# A nanobody against LSm6

The target is U6 snRNA-associated Sm-like protein LSm6 from Euacanthomorphacea, a subunit of RNA-binding LSm rings.

Target sequence: MSLRKQTPSDFLKQIIGRPVVVKLNSGVDYRGVLACLDGYMNIAIEQTEEYVNGQLKNKYGDAFLRGNNVLYISTQKRKV

Starting nanobody (VHH): QVQLVESGGGLVQPGGRLRLSCAASGFTFSSNYMQWYRQSPGTERELVAAINKSGSTTDYGDSVKGRFTISRDNAKTTVYLEMNSLKPEDTATYYCSATIRANQYWGRGTQVTVSS

This is the structural model for those sequences.
Amino acid sequence: MSLRKQTPSDFLKQIIGRPVVVKLNSGVDYRGVLACLDGYMNIAIEQTEEYVNGQLKNKYGDAFLRGNNVLYISTQKRKV
Amino acid sequence: QVQLVESGGGLVQPGGRLRLSCAASGFTFSSNYMQWYRQSPGTERELVAAINKSGSTTDYGDSVKGRFTISRDNAKTTVYLEMNSLKPEDTATYYCSATIRANQYWGRGTQVTVSS
Repeated sequence: MSLRKQTPSDFLKQIIGRPVVVKLNSGVDYRGVLACLDGYMNIAIEQTEEYVNGQLKNKYGDAFLRGNNVLYISTQKRKV
Repeated sequence: QVQLVESGGGLVQPGGRLRLSCAASGFTFSSNYMQWYRQSPGTERELVAAINKSGSTTDYGDSVKGRFTISRDNAKTTVYLEMNSLKPEDTATYYCSATIRANQYWGRGTQVTVSS
């Protein structure tokens, strides 16, 4: 485990390929596998599910989200 | 070694069209998302368009939606940007980009100038 302090960009790069929850400023959640992150926090998610108030509203394949609409990104536990 | 080489830029009149190409090499092209960015002097680089691995899903910047089309040919390892109804505001250096194993790679850019 690295002991150096990570920047937010360094942390997000380490989670590419892992299940994530992306919370938008609108309050909507997107859940899926983080596939791509650019240096401007624009992201791509695979196997995407849209949640509103904890309820699944839509399923998408790949989705692109603009960084200025993202409140935070967190990892989620592995789905089985 | 990752290489991205843009071409197809030039001078065009307002309302005109151009098609940009980005030849890619040094990585598994079909396994990676591709993007186009642009930058005008004195501004930050902005996302123009993005495309997934197969080419089935795309995204566009608000100012170009409906006018620009990103596409890819995985057999030729090339990504394209077709630009229609060009405006002076589209004048910029256009960059092809890929994010590979959490690192972002850039081409050298191609200049597009929209002017009468």

The target's site centres on strands carrying Ala35 to Asp38, Asn42, Ala44, Glu46, Asp62 and Phe64, bordered by helical Lys13 and loop residues Ile16, Tyr40 and Arg66. Numbering is sequential along each chain, without an antibody scheme. All structures and binding changes here are computed by a model, with nothing measured.

## The binder's CDR loops across the site

What does changing alanine 50 to methionine in CDR2 do?

Result: Predicted affinity is essentially unchanged. Methionine keeps alanine's contact with the target's Phe64 and also reaches its Asn42. However, the binder's Tyr37 and Leu47 lose packing and its Asp62 loses a salt bridge to target Arg66, which may offset the gain.

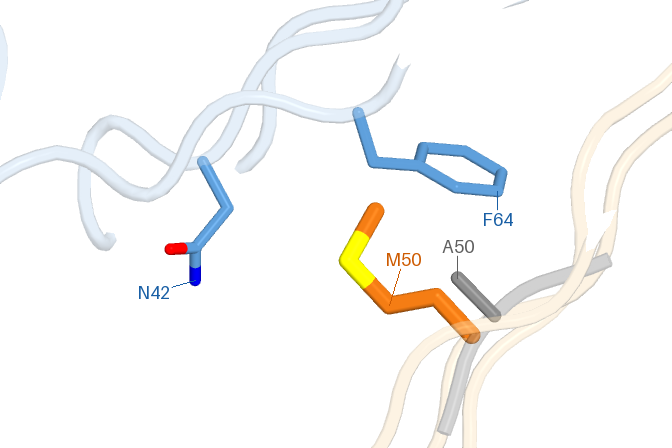
Alanine 50 to methionine near target Asn42 and Phe64, with old side chains gray, new ones orange and target residues blue in the close-ups. Only one of the repeated predictions is pictured each time, with dashes for its possible hydrogen bonds; the discussion ignores those that don't recur across predictions.

What about tyrosine 33 to phenylalanine in CDR1, together with glutamine 104 to methionine in CDR3?

Result: This mutant is predicted to bind about as well as the start. Without its hydroxyl, the ring trades hydrogen bonds to target Glu46 and Asp62 for packing, and leaves Cys36. Met104 only grazes target Leu37 and Asp38, whereas glutamine rested against Asp38. The separate effects are unresolved.

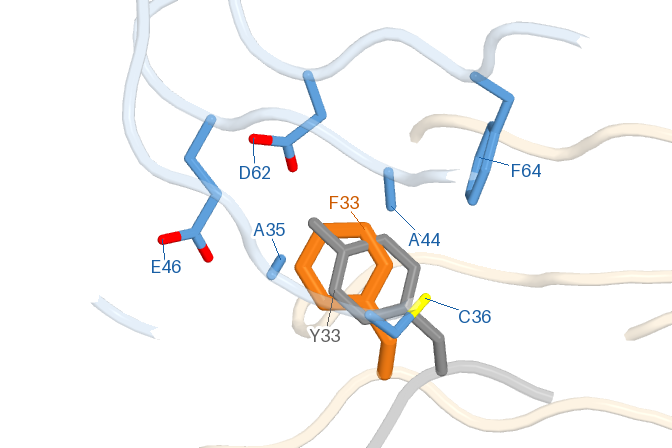
Tyrosine 33 to phenylalanine beside target Ala35, Cys36, Ala44, Glu46, Asp62 and Phe64.

Does alanine 102 to glutamine in CDR3 matter?

Result: Predicted binding stays level. Both side chains lie against the target's Lys13, and the longer amide finds no new partner.

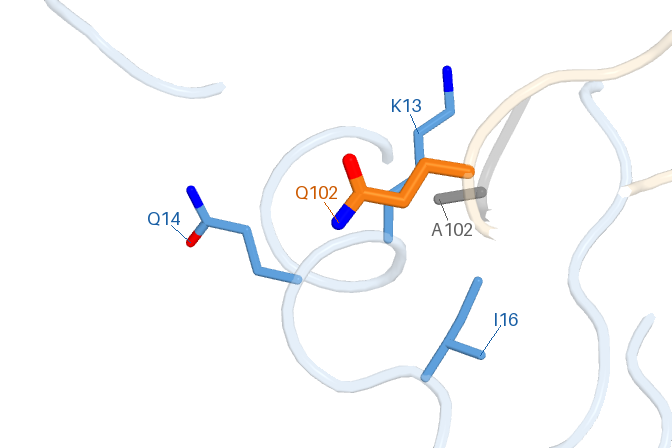
Alanine 102 to glutamine near target Lys13, Gln14 and Ile16.

How does threonine 57 to aspartate in CDR2 fare alongside threonine 99 to asparagine in CDR3?

Result: The pair is predicted to weaken binding. Thr57 originally sits against target Asp62 and Phe64, and Thr99 against Cys36. The mutant cannot be placed reliably on the target. A new carboxylate near target Asp62 could be repelled, but either substitution might be responsible.

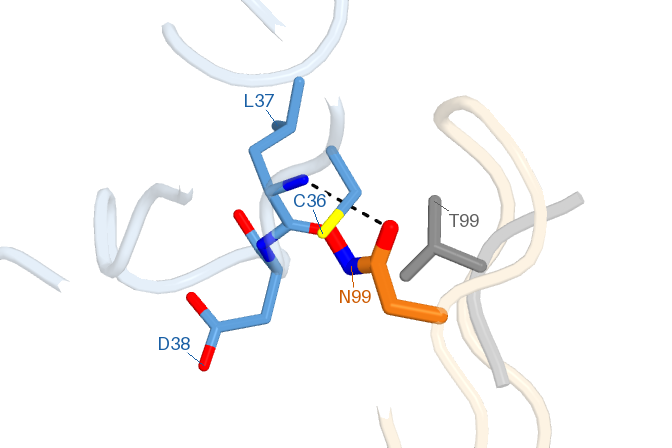
Threonine 99 to asparagine near target Cys36, Leu37 and Asp38.

What follows from isoleucine 51 to asparagine in CDR2?

Result: Predicted affinity hardly moves. Either residue merely brushes target Phe64, so this position seems to contribute little directly. The salt bridge from binder Asp62 to target Arg66 again disappears without apparent cost.

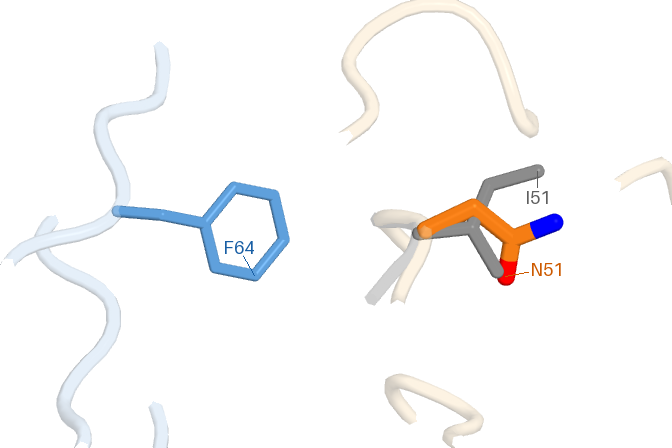
Isoleucine 51 to asparagine near target Phe64.

And alanine 102 to valine?

Result: This is an equally good predicted binder. Like alanine and glutamine, valine touches target Lys13, and its branched shape adds no further partner.

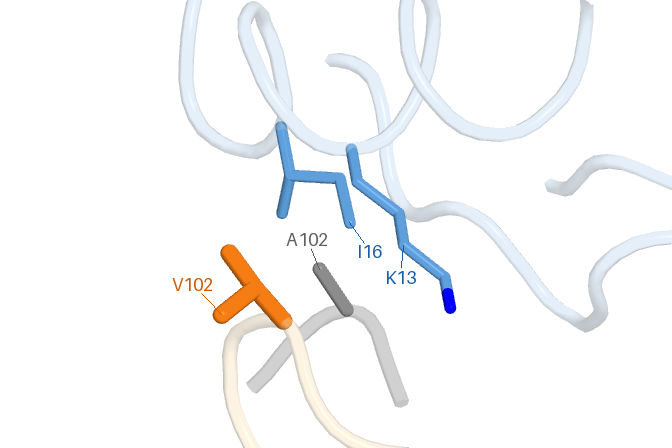
Alanine 102 to valine near target Lys13 and Ile16.

## CDR2 and the target's Phe64

What happens with isoleucine 51 to aspartate?

Result: Predicted affinity decreases sharply. Isoleucine has only a glancing contact with target Phe64, and the mutant's binding geometry is uncertain. Since similarly sized asparagine is tolerated, charge is the likely problem, perhaps because this position usually faces the nanobody's core.

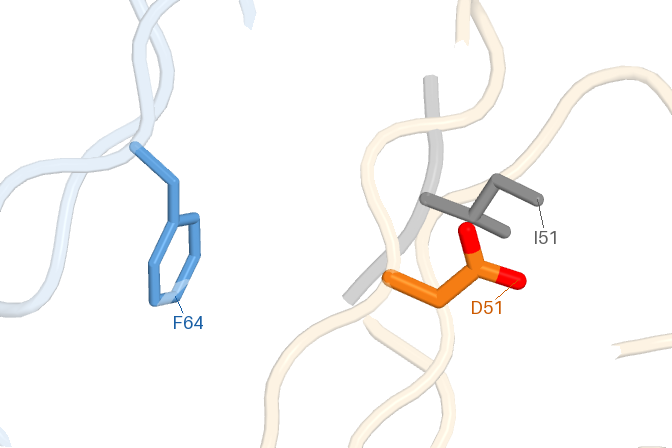
Isoleucine 51 to aspartate near target Phe64.

What if the substitution is threonine 57 to tryptophan?

Result: The mutant is predicted to bind far more weakly. Threonine fits against target Asp62 and Phe64, whereas tryptophan yields no dependable arrangement. The bulky indole may not fit there. The starting design remains the running best.

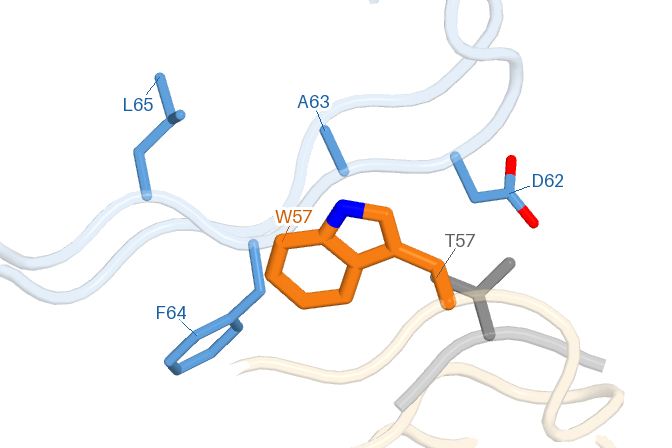
Threonine 57 to tryptophan near target Asp62, Ala63, Phe64 and Leu65.

## CDR1 and CDR3 around the target's Cys36

How does glutamine 35 to phenylalanine in CDR1 compare?

Result: Predicted affinity increases, and this mutant becomes the running best. Glutamine scarcely reaches target Cys36, while phenylalanine packs against it. A nonpolar ring probably covers this sulfur-containing side chain better than a flexible amide does.

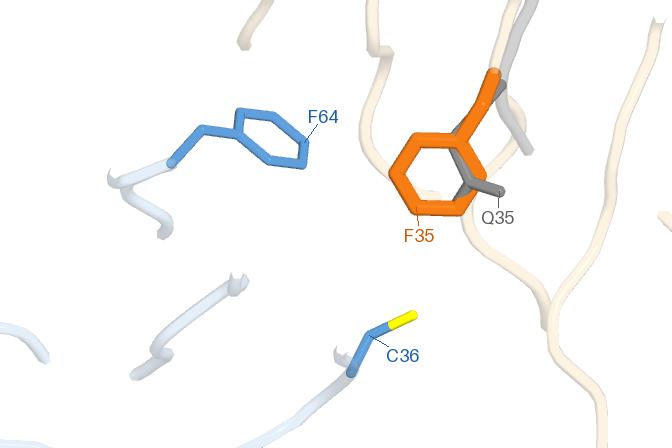
Glutamine 35 to phenylalanine near target Cys36 and Phe64.

With Phe35 carried forward, what does tyrosine 33 to leucine do?

Result: It is expected to hurt greatly. Tyrosine covers target Ala35, Cys36, Ala44 and Phe64 and hydrogen-bonds to Glu46 and Asp62. With leucine, the model finds no trustworthy placement, suggesting that hydrophobicity alone cannot replace the flat ring.

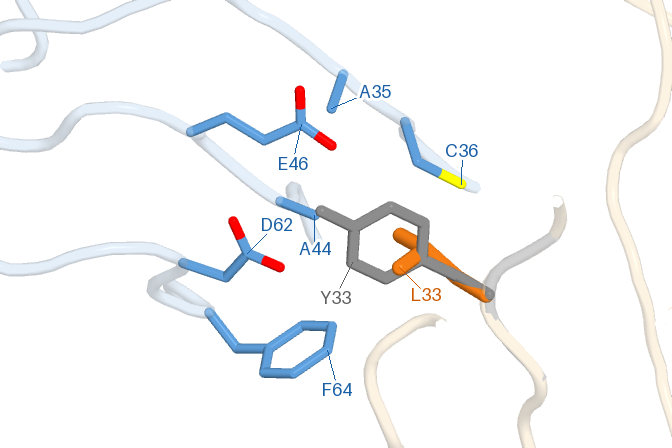
Tyrosine 33 to leucine, laid onto the earlier design's pose, near target Ala35, Cys36, Ala44, Glu46, Asp62 and Phe64.

And tyrosine 33 to valine?

Result: This mutant is a poorer predicted binder than the running best. Valine retains target Cys36, Ala44 and Phe64 but loses Ala35 and the hydrogen bonds, consistent with a need for a broad ring. The contacts do not explain why valine costs less than leucine.

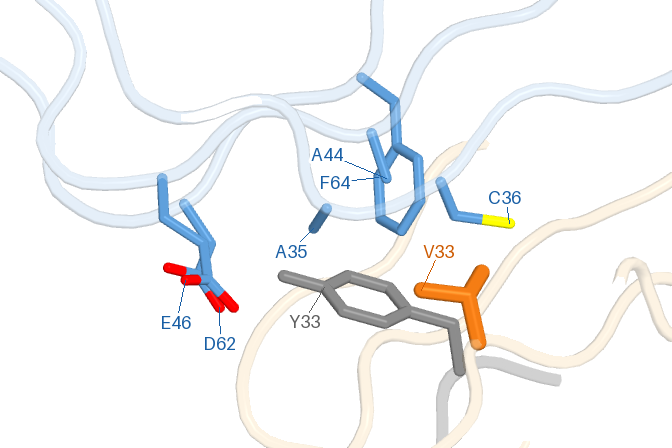
Tyrosine 33 to valine near target Ala35, Cys36, Ala44, Glu46, Asp62 and Phe64.

What comes of threonine 99 to phenylalanine combined with alanine 102 to tyrosine?

Result: The pair is predicted to strengthen binding, and both substitutions join the running best. Position 99 extends from target Cys36 to Leu37 and Asp38, and position 102 from Lys13 to Ile16. The added nonpolar coverage plausibly outweighs a lost hydrogen bond between binder Gln104 and the backbone of target Gly39. Neither ring can be credited alone.

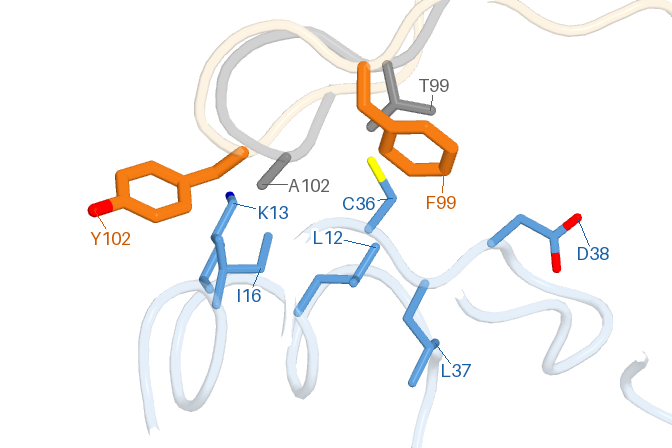
Threonine 99 to phenylalanine and alanine 102 to tyrosine near target Leu12, Lys13, Ile16, Cys36, Leu37 and Asp38.

In this background, what does tyrosine 33 to phenylalanine do by itself?

Result: The mutant is predicted to bind more tightly and becomes the running best. The ring keeps target Ala35, Cys36, Ala44 and Phe64, and now packs against Glu46 and Asp62 instead of hydrogen-bonding to them. Binder Phe35 gains contact with target Phe64, and binder Leu47 replaces Tyr60 in making a backbone hydrogen bond to target Arg66.

Removing the hydroxyl may let the rings settle more closely. The earlier neutral outcome came with Met104 and without the added aromatics, so context probably matters.

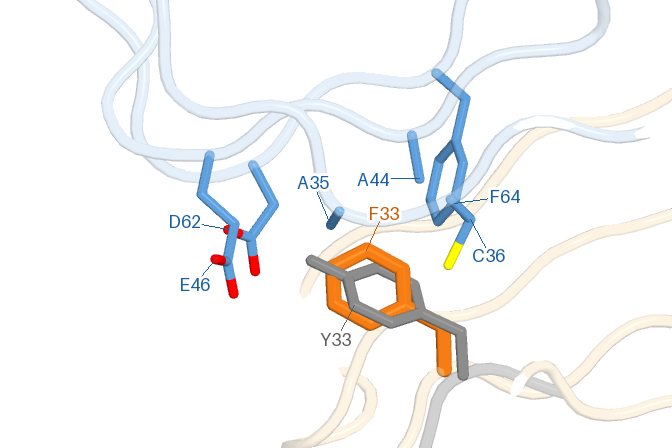
Tyrosine 33 to phenylalanine among target Ala35, Cys36, Ala44, Glu46, Asp62 and Phe64.

## CDR1 and its neighbours

Does asparagine 32 to serine make a difference?

Result: Predicted affinity decreases. Neither residue touches the target consistently. Around target Arg66, binder Leu47 loses its contacts while binder Tyr60 and Asp62 regain theirs. The cause is unclear, though asparagine may support the loop that presents binder Phe33.

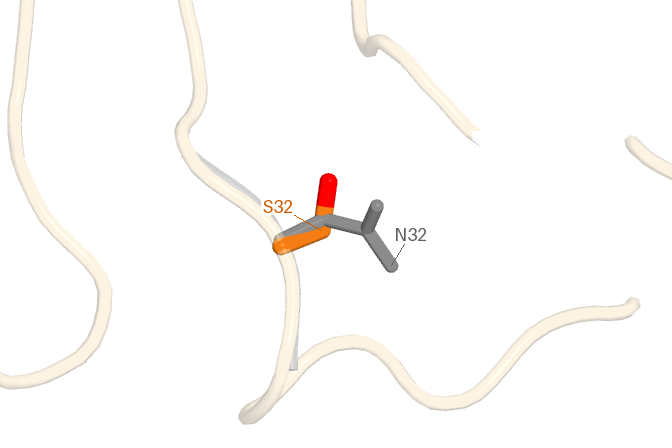
Asparagine 32 to serine, with no target residue close enough to be drawn.

What about serine 31 to alanine?

Result: Predicted binding is much the same. Neither side chain makes a lasting target contact, and the hydroxyl appears dispensable.

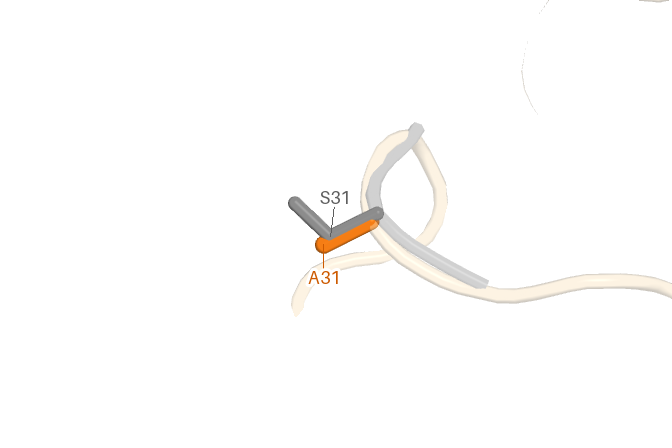
Serine 31 to alanine, with no target residue near enough to show.

How does phenylalanine 33 to tyrosine fare together with phenylalanine 99 to leucine?

Result: This mutant is a much poorer predicted binder. Tyr33 restores hydrogen bonds to target Glu46 and Asp62, but binder Phe35 loses target Phe64. Leu99 touches the same target residues as phenylalanine: Cys36, Leu37 and Asp38. The loss seems larger than restoring tyrosine alone would explain, hinting that the ring at 99 also matters.

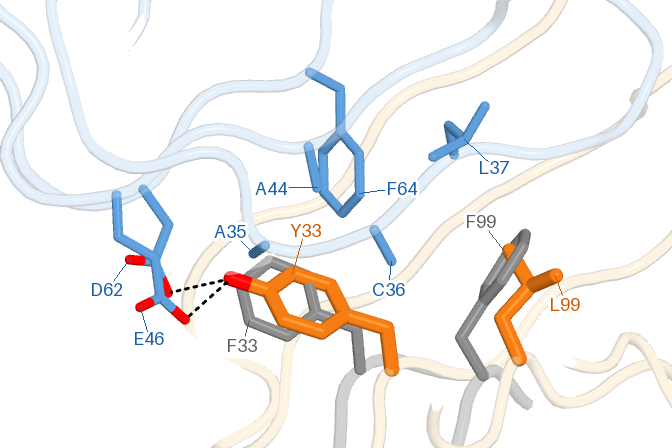
Phenylalanine 33 to tyrosine and phenylalanine 99 to leucine near target Ala35, Cys36, Leu37, Ala44, Glu46, Asp62 and Phe64.

## The whole interface

The best design carries tyrosine 33 to phenylalanine, glutamine 35 to phenylalanine, threonine 99 to phenylalanine and alanine 102 to tyrosine. It is predicted to bind far more tightly than the start, with a confidently modelled interface.

Final sequence: QVQLVESGGGLVQPGGRLRLSCAASGFTFSSNFMFWYRQSPGTERELVAAINKSGSTTDYGDSVKGRFTISRDNAKTTVYLEMNSLKPEDTATYYCSAFIRYNQYWGRGTQVTVSS

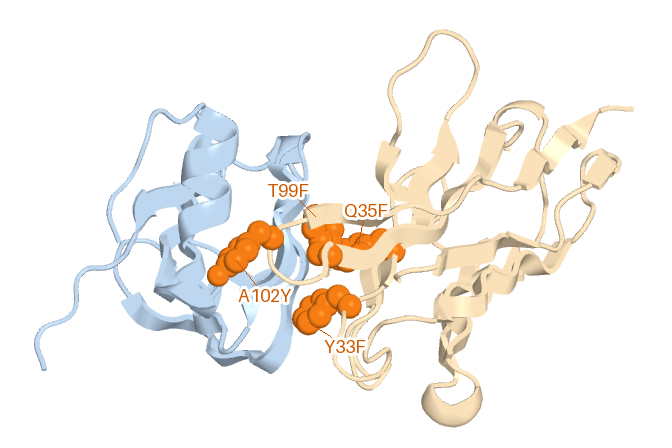
The final complex, with the target pale blue, the binder pale orange and side chains differing from the start as orange spheres.

The predictions favor aromatic coverage of the target's strands. Binder Phe33 spans the patch from Ala35 to Phe64, Phe35 meets Cys36 and Phe64, and Phe99 covers Cys36 to Asp38. Binder Tyr102 reaches target Lys13 and Ile16, though its benefit is seen only together with Phe99.

Polar contacts surround these rings in the model: binder Tyr37 and Asn52 hydrogen-bond to target Asp38 and Asp62 respectively, while binder Lys53 and Asp59 form salt bridges with target Glu46 and Arg66. These binder positions are not varied, so their importance is untested.

On the binder, the predictions favor keeping Asn32 and compact Thr57, and allow some freedom at 31 and 50. They argue against leucine or valine at 33, aspartate at 51, tryptophan at 57, and the pairings of Asp57 with Asn99 and Tyr33 with Leu99.